# A nanobody interface with a Collinsella XRE family regulator

The starting design is a 125-residue nanobody modelled against an XRE family transcriptional regulator from unclassified Collinsella. All structures and effects on binding described here come from prediction, not laboratory measurement.

Target sequence: MTAPASTKYKVSKKVVKRYLADHDLTQKQLAQMAGITPGALSALIRCQRDMRVGNLFALADAMRMDPRDLVEKVDE

Starting design: QVQLVESGGGSVQAGGSLRLSCVASGDTSRISFMGWFRQAPGKEREGVAALIIELGATYYADSVKGRFTVSLDNAKNTVYLQMNSLKPEDTALYYCAAIIRKPKSEEGGGKLGYWGQGTQVTVSA

Modelled complex:
């Protein structure tokens, strides 16, 4: 029996927006801090199909946040 | 403090397989993310495969999906990358990376991301 499809996780928009407000940052500034493009950050927040490994790592590291607190389940 | 040491790199012909290992040592109880990145000469470093500890979520770059498998041996604090059906374009320096959860009392202090020194993978046509 094959394993069921793995649970999908996305970057939580709510967590990111709270972080921006708490640190007086724009989304563009956060993207620059993480070393990713503003479009890549927007794609992460909008629950695009492919969460790229490097983008999650870079964002979590820039925000100094545990990835487990940064992501939320996707129930589509 | 966490140290990451990669091993298992080497030279192989196209179609071959290699298994990379990354052993974490030090304050490993707070590791929340472990994964693999690679960098070929003249190219930007890219994420290859990773997993988020305790959530069971795994992620892969499109270019390796179906060929590479990331796994974790929690008892040994070791993450593995099984690389099958290797292609010349997989040639790169492969880095292990980890993110450490900070204690709440140290929130906002110090870095979360740690990197190994890399292990070379070379795939001949």
């Amino acid at each position: 029996m094959t394993a069921p499809a793995s649970t999908k996780y996305k970057v939580s928009k709510k967590v990111v927006k709270r972080y921006l407000a708490d640190h007086d940052l724009t989304q563009k500034q956060l993207a620059q801090m993480a070393g990713i493009t503003p479009g890549a950050l927007s794609a992460l927040i909008r629950c695009q199909r492919d969460m790229r490994v490097g983008n999650l790592f870079a964002l979590a590291d820039a925000m100094r946040m545990d990835p487990r607190d940064l992501v939320e389940k996707v129930d589509e | 403090q966490v140290q990451l040491v990669e091993s298992g790199g080497g030279s192989v012909q196209a179609g071959g397989s290699l298994r990379l290992s990354c052993v974490a040592s030090g304050d490993t109880s707070r590791i929340s993310f472990m994964g693999w990145f690679r960098q070929a000469p003249g190219k930007e470093r890219e994420g290859v495969a990773a997993l988020i500890i305790e959530l069971g979520a795994t992620y892969y770059a499109d270019s390796v999906k179906g060929r590479f498998t990331v796994s974790l041996d929690n008892a040994k604090n070791t993450v593995y990358l099984q690389m099958n059906s290797l292609k010349p374009e997989d040639t790169a320096l492969y880095y292990c990376a980890a993110i450490i959860r900070k204690p709440k009392s140290e929130e906002g202090g110090g870095k979360l991301g740690y990197w190994g020194q890399g292990t070379q993978v070379t795939v001949s046509a």

Numbering is sequential along each chain, not by an antibody scheme. The binder's Phe33, Phe37, Ala97, Ile99 and Trp115 gather around target Phe57, part of a helical hydrophobic patch with Val53 and Leu56. CDR2 reaches target Tyr9 and Arg68, while CDR3 follows a charged edge formed by target Asp61, Arg64 and Asp66. Each variant is built on the reference, the best design so far.

## CDR1 and CDR3 around target Phe57

In Ser32Thr + Ala98Tyr + Gly108Arg, the original CDR1 serine hydrogen-bonds to target Asp66 and rests against Arg68, while the CDR3 alanine and glycine only graze target Phe57 and Arg64, respectively. Introducing these replacements leaves predicted affinity about unchanged, and the reference stays. Thr32 touches both of serine's partners without the hydrogen bond. Tyr98 and Arg108 remain peripheral, so their bulk apparently adds little.

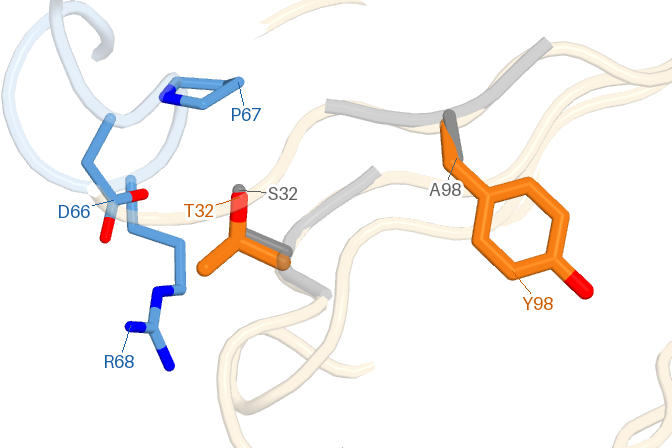
Ser32Thr and Ala98Tyr with target Asp66, Pro67 and Arg68, showing old side chains in gray, new ones in orange and target residues in blue. Each close-up shows one of several predicted models, with close polar atoms joined by dashes; some don't hold up in repeat predictions, and the text doesn't count them.

Phe33Leu + Ile99Val + Gly110Ala trims two side chains lying against target Phe57 and Pro67, and replaces a glycine with a backbone hydrogen bond to target Arg64. For this variant, computed binding is roughly steady, and nothing is carried forward. Leu33 and Val99 keep their partners, suggesting that smaller hydrophobic groups can serve here. Hydrogen bonds from binder positions 32 and 110 disappear, as does some packing by Leu112 and Trp115.

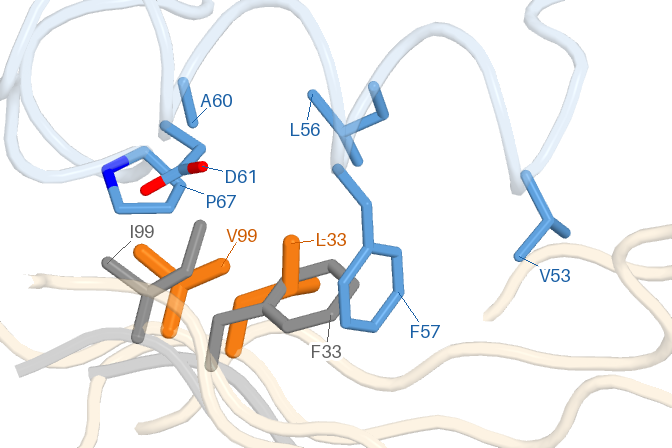
Phe33Leu and Ile99Val with target Leu56, Phe57 and Pro67.

Gly108His + Gly110Ile + Gly113Asp replaces three CDR3 glycines: the first skims target Arg64, and the others make backbone hydrogen bonds to target Arg64 and Asp61. Here the combination lowers predicted binding and is dropped. The binder cannot be placed reliably. Added side chains may restrict the loop, and Asp113 may repel target Asp61.

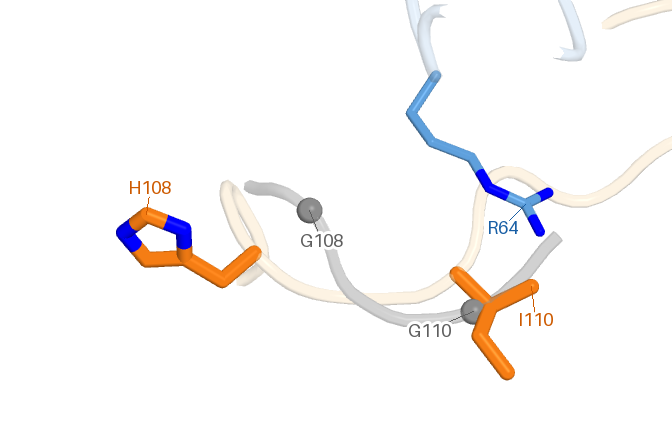
Gly110Ile and Gly108His with target Arg64.

Phe33Leu + Met34Thr + Glu107Lys changes the CDR1 ring that covers target Leu56, Phe57 and Pro67, plus two residues without lasting target contact. The binder carrying them is predicted to outperform the reference and takes its place. Leu33 keeps the ring's partners, Thr34 brushes target Phe57, and Lys107 stays unengaged. Binder Glu106 gains a salt bridge to target Arg64, and binder Tyr59 reaches target Leu56, although Ser32 loses its hydrogen bond. Since Leu33 also appeared in a neutral variant, its companions may help indirectly by shifting the loops.

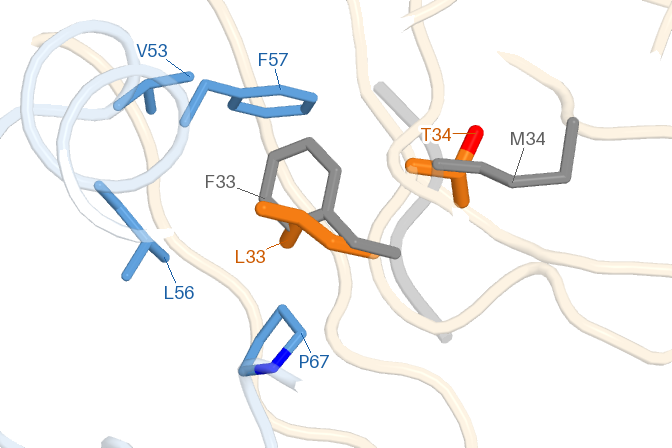
Phe33Leu and Met34Thr with target Val53, Leu56, Phe57 and Pro67.

## CDR3 along target Asp61 and Arg64

Thr34Tyr + Gly35Ala + Leu112Tyr enlarges two CDR1 residues at the fringe of target Phe57 and a CDR3 leucine resting on target Arg64. Against the reference, predicted binding is far weaker, and the variant is discarded. No dependable pose emerges, so crowding is only a possible explanation.

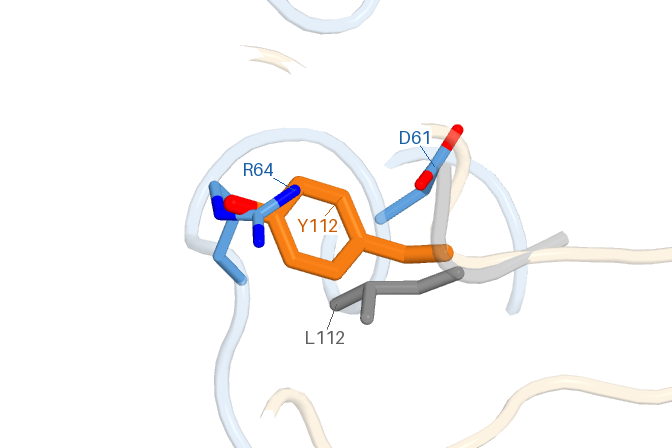
Leu112Tyr laid onto the earlier design's pose, with target Asp61 and Arg64.

Thr34Tyr + Ala98Leu + Gly110Lys alters two residues that graze target Phe57 and the glycine bonded to target Arg64. This variant's binding is computed to be weaker than that of the reference, which stays. Lys110 preserves the backbone hydrogen bond and Leu98 remains marginal, but Tyr34 has no stable contact and the Glu106 salt bridge is lost. Both variants containing Tyr34 decline, hinting that a ring fits poorly there, though neither isolates it.

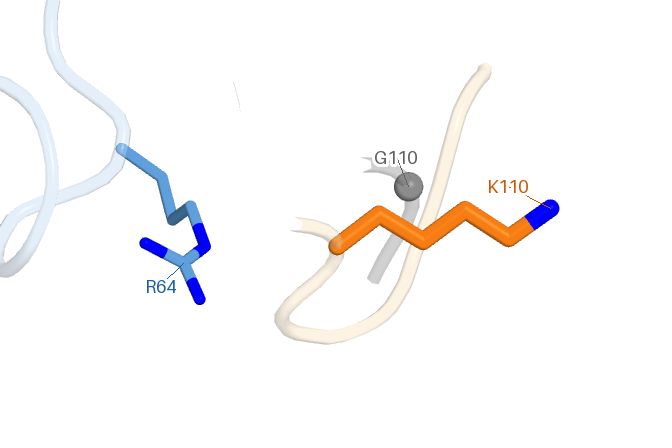
Gly110Lys with target Arg64.

In Ala97Lys + Glu106Tyr + Leu112Val, the outgoing alanine touches target Phe57, while the glutamate and leucine engage target Arg64. Introducing this set leaves modelled affinity about the same, so it is not kept. Lys97 retains the packing and forms a salt bridge with target Asp61, Val112 still meets target Arg64, and Tyr106 disengages. One salt bridge may simply offset the loss of another.

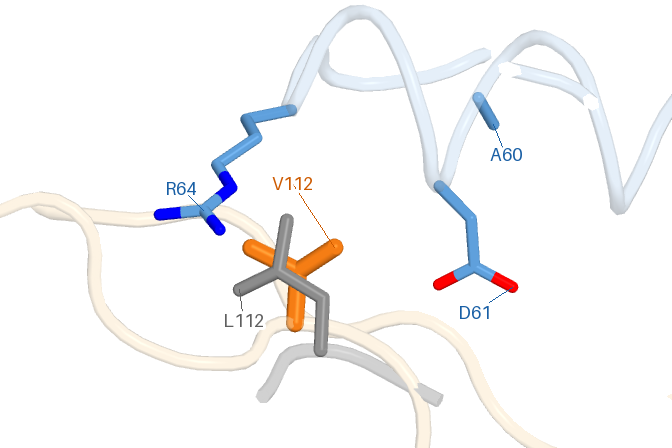
Leu112Val with target Ala60, Asp61 and Arg64.

Gly110Gln + Leu112Ser + Gly113Leu replaces the glycine and leucine that contact target Arg64, along with Gly113, which now only skims target Asp61. For this variant, predicted binding is much higher, and it becomes the reference. Ser112 hydrogen-bonds to target Asp61 and Arg64, and Leu113 lies against target Phe57 and Asp61. Position 110 loses its backbone bond and Glu106 its salt bridge. The gain plausibly comes from matching a hydroxyl to the charged edge and a hydrophobic group to the aromatic ring.

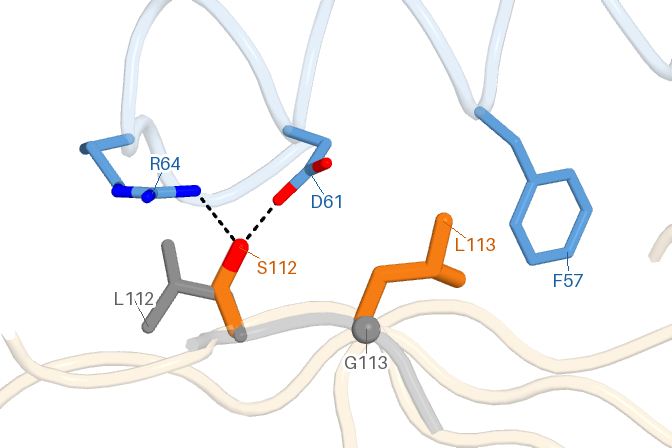
Leu112Ser and Gly113Leu with target Phe57, Asp61 and Arg64.

## The hydrophobic patch and its rim

Leu33Val + Tyr59Gln + Ile99Leu changes two residues seated on target Phe57 and Pro67, plus a CDR2 tyrosine that hydrogen-bonds to the backbone of target Tyr9 and touches target Gln48, Met51 and Leu56. Here the replacements sharply lower predicted binding and are rejected. The pose is uncertain, but reshaping two core side chains while removing an aromatic ring could spoil the fit.

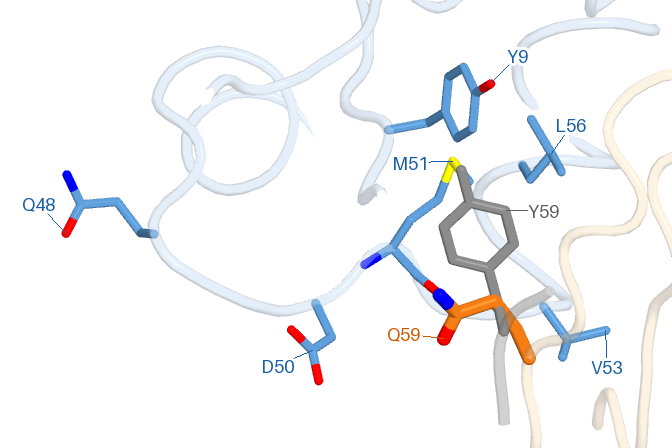
Tyr59Gln with target Tyr9, Gln48, Met51 and Leu56.

In Ile53Pro + Gly108Asp + Ser112Pro, the CDR2 isoleucine brushes target Arg68, the glycine has no lasting contact, and the serine bonds to target Asp61 and Arg64. The binder carrying these is predicted to underperform the reference and is set aside. Pro53 loses contact, Asp108 grazes target Arg64, and Pro112 only skims serine's former partners. The lost hydrogen bonds may matter, but so may a backbone constraint imposed on CDR2 by Pro53.

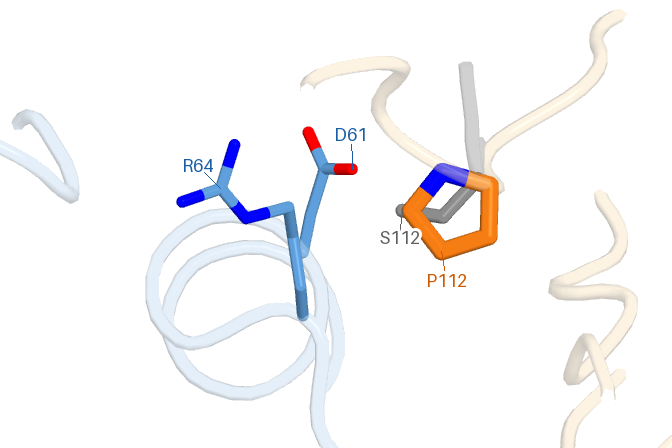
Ser112Pro with target Asp61 and Arg64.

Lys102Leu removes a CDR3 positive charge close to target Arg64. Against the reference, computed binding is stronger, and the replacement is kept. Leu102 rests against that arginine, binder Ile52 gains contact with target Arg68, and Ser112 loses its bond to target Arg64. This lone replacement earns the credit, probably by exchanging repulsion for packing.

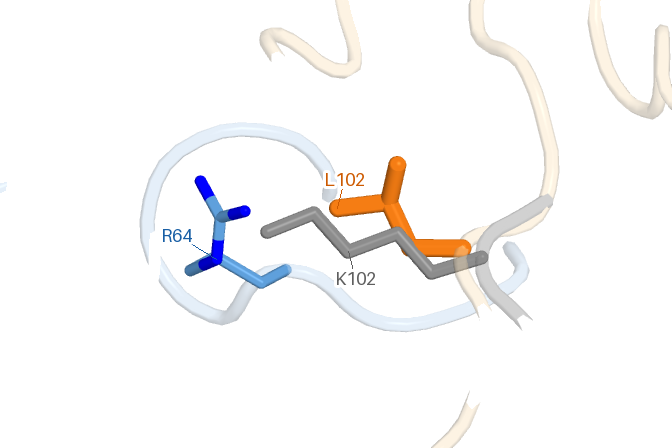
Lys102Leu with target Arg64.

## CDR2 and its neighbours, from target Val53 to Arg68

Ser32Asn + Leu55Phe + Glu106Met replaces a CDR2 leucine lying on target Tyr9 and Arg68, a serine now just brushing target Asp66 through Arg68, and a glutamate grazing target Arg64. This variant's predicted binding is far weaker than that of the reference, which stands. Yet Asn32 hydrogen-bonds to target Asp66 and Arg68, and Phe55 additionally reaches target Val71, while Met106 disengages. These contacts do not explain the drop.

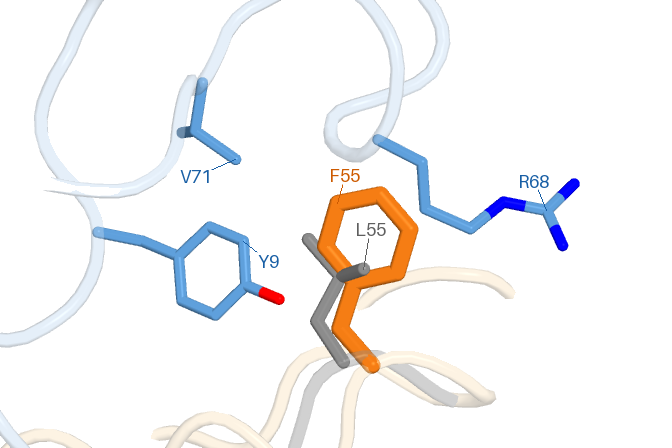
Leu55Phe with target Tyr9, Arg68 and Val71.

Leu33Val + Ala50Leu + Lys107Tyr shortens the leucine on target Leu56, Phe57 and Pro67, enlarges the CDR2 alanine against target Val53, and replaces an unengaged lysine. Introducing them greatly decreases predicted affinity, and none is kept. With no reliable pose, the cause is speculative: Val33, present in both this and an earlier steep decline, may lack reach, and Leu50 may lack room.

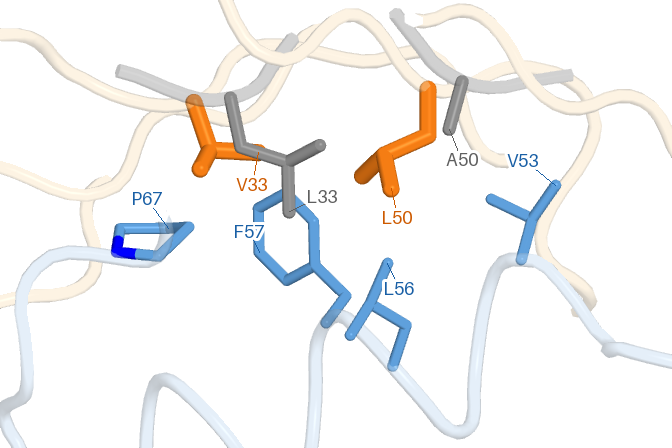
Leu33Val and Ala50Leu with target Val53, Leu56, Phe57 and Pro67.

Leu33Met + Glu54Arg + Tyr59Arg changes that same core leucine, the CDR2 glutamate salt-bridged to target Arg68, and the tyrosine on target Tyr9, Met51 and Leu56. For this variant, modelled binding is much lower, and the reference holds. Its placement is unresolved. Arg54 would turn attraction into repulsion, and Arg59 would put charge on a largely nonpolar surface.

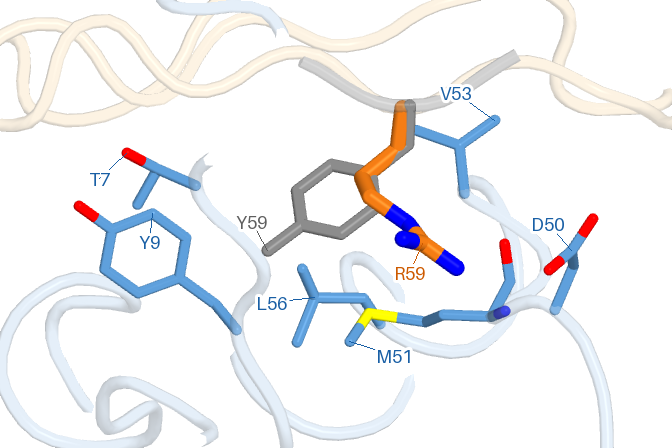
Tyr59Arg with target Tyr9, Met51, Val53 and Leu56.

## The charged edge around target Asp66

In Ser32Asp + Thr58Leu + Arg101Tyr, the serine skims target Asp66, the CDR2 threonine has no stable contact, and the CDR3 arginine leans on that same aspartate. Here the combination strongly lowers predicted binding and is dropped. No trustworthy pose results, but adding a negative charge while removing a positive one beside target Asp66 is likely unfavorable.

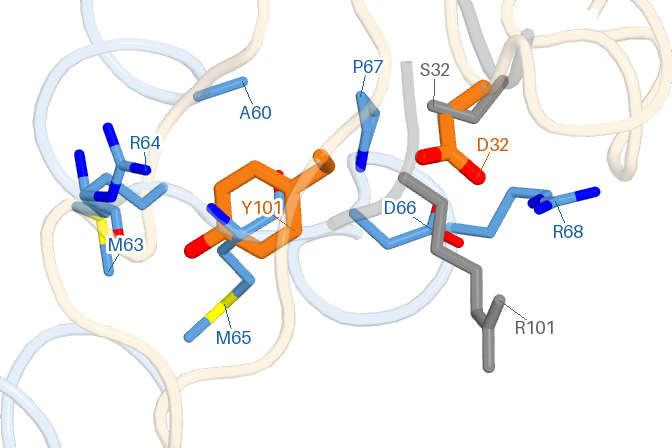
Arg101Tyr and Ser32Asp laid onto the earlier design's pose, with target Arg64, Asp66, Pro67 and Arg68.

Ile53Thr + Pro103Thr + Ser112Pro replaces the isoleucine grazing target Arg68, an unengaged CDR3 proline, and the serine bonded to target Asp61. The binder carrying these is predicted to outperform the reference and replaces it. Pro112 sits against target Asp61 and Arg64, while neither threonine gains contact. Binder Ser32 regains its hydrogen bond to target Asp66, and Arg101 forms a salt bridge with target Asp69. Pro112 also occurred in a weaker variant, so the outcome seems to depend on the accompanying residues, perhaps through loop shape.

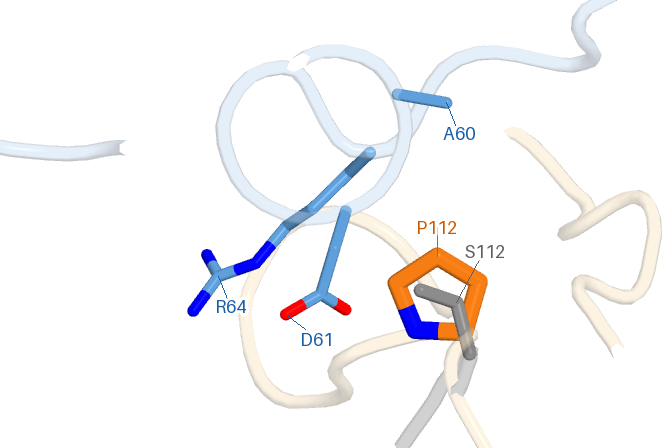
Ser112Pro with target Ala60, Asp61 and Arg64.

## The whole interface

This last variant is the best overall, with a confidently modelled interface and far stronger predicted binding than the start. It carries Phe33Leu + Met34Thr + Ile53Thr + Lys102Leu + Pro103Thr + Glu107Lys + Gly110Gln + Leu112Pro + Gly113Leu.

Final design: QVQLVESGGGSVQAGGSLRLSCVASGDTSRISLTGWFRQAPGKEREGVAALITELGATYYADSVKGRFTVSLDNAKNTVYLQMNSLKPEDTALYYCAAIIRLTKSEKGGQKPLYWGQGTQVTVSA

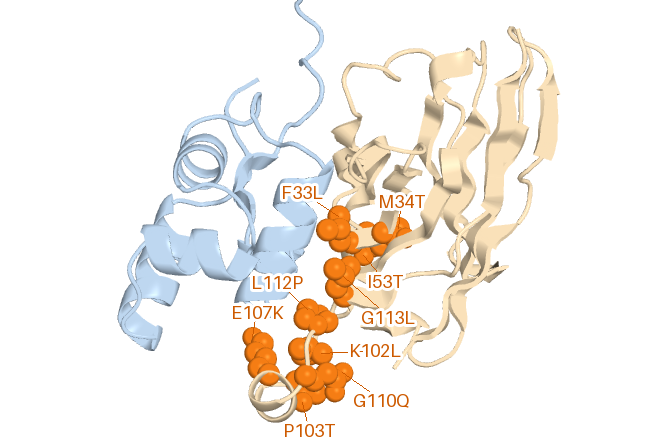
The final complex, with the target pale blue, the binder pale orange and side chains that differ from the start as orange spheres.

The predictions favor hydrophobic cover over target Val53, Leu56, Phe57 and Pro67, supplied by binder Leu33, Phe37, Ile99 and Leu113, with small alanines at 50 and 97. Alongside, the binder's aromatic Tyr59 combines packing with a hydrogen bond to the backbone of target Tyr9, and binder Leu55 lies against that target residue.

At the rim, they favor complementary partners: binder Glu54 for target Arg68, Arg101 for target Asp66 and Asp69, Lys111 for target Asp61, and a small polar Ser32 for target Asp66. Target Arg64 accepts uncharged residues at binder positions 102 and 112, and backbone hydrogen bonds at 107 and 110.

The clearest thing to avoid is lysine at binder position 102. Less certainly, because they were only tried in combinations, the predictions disfavor valine at 33, tyrosine at 34, bulk at 50, losing the ring at 59, and like charges facing target Asp61, Asp66 or Arg68. Added contacts alone do not ensure stronger predicted binding.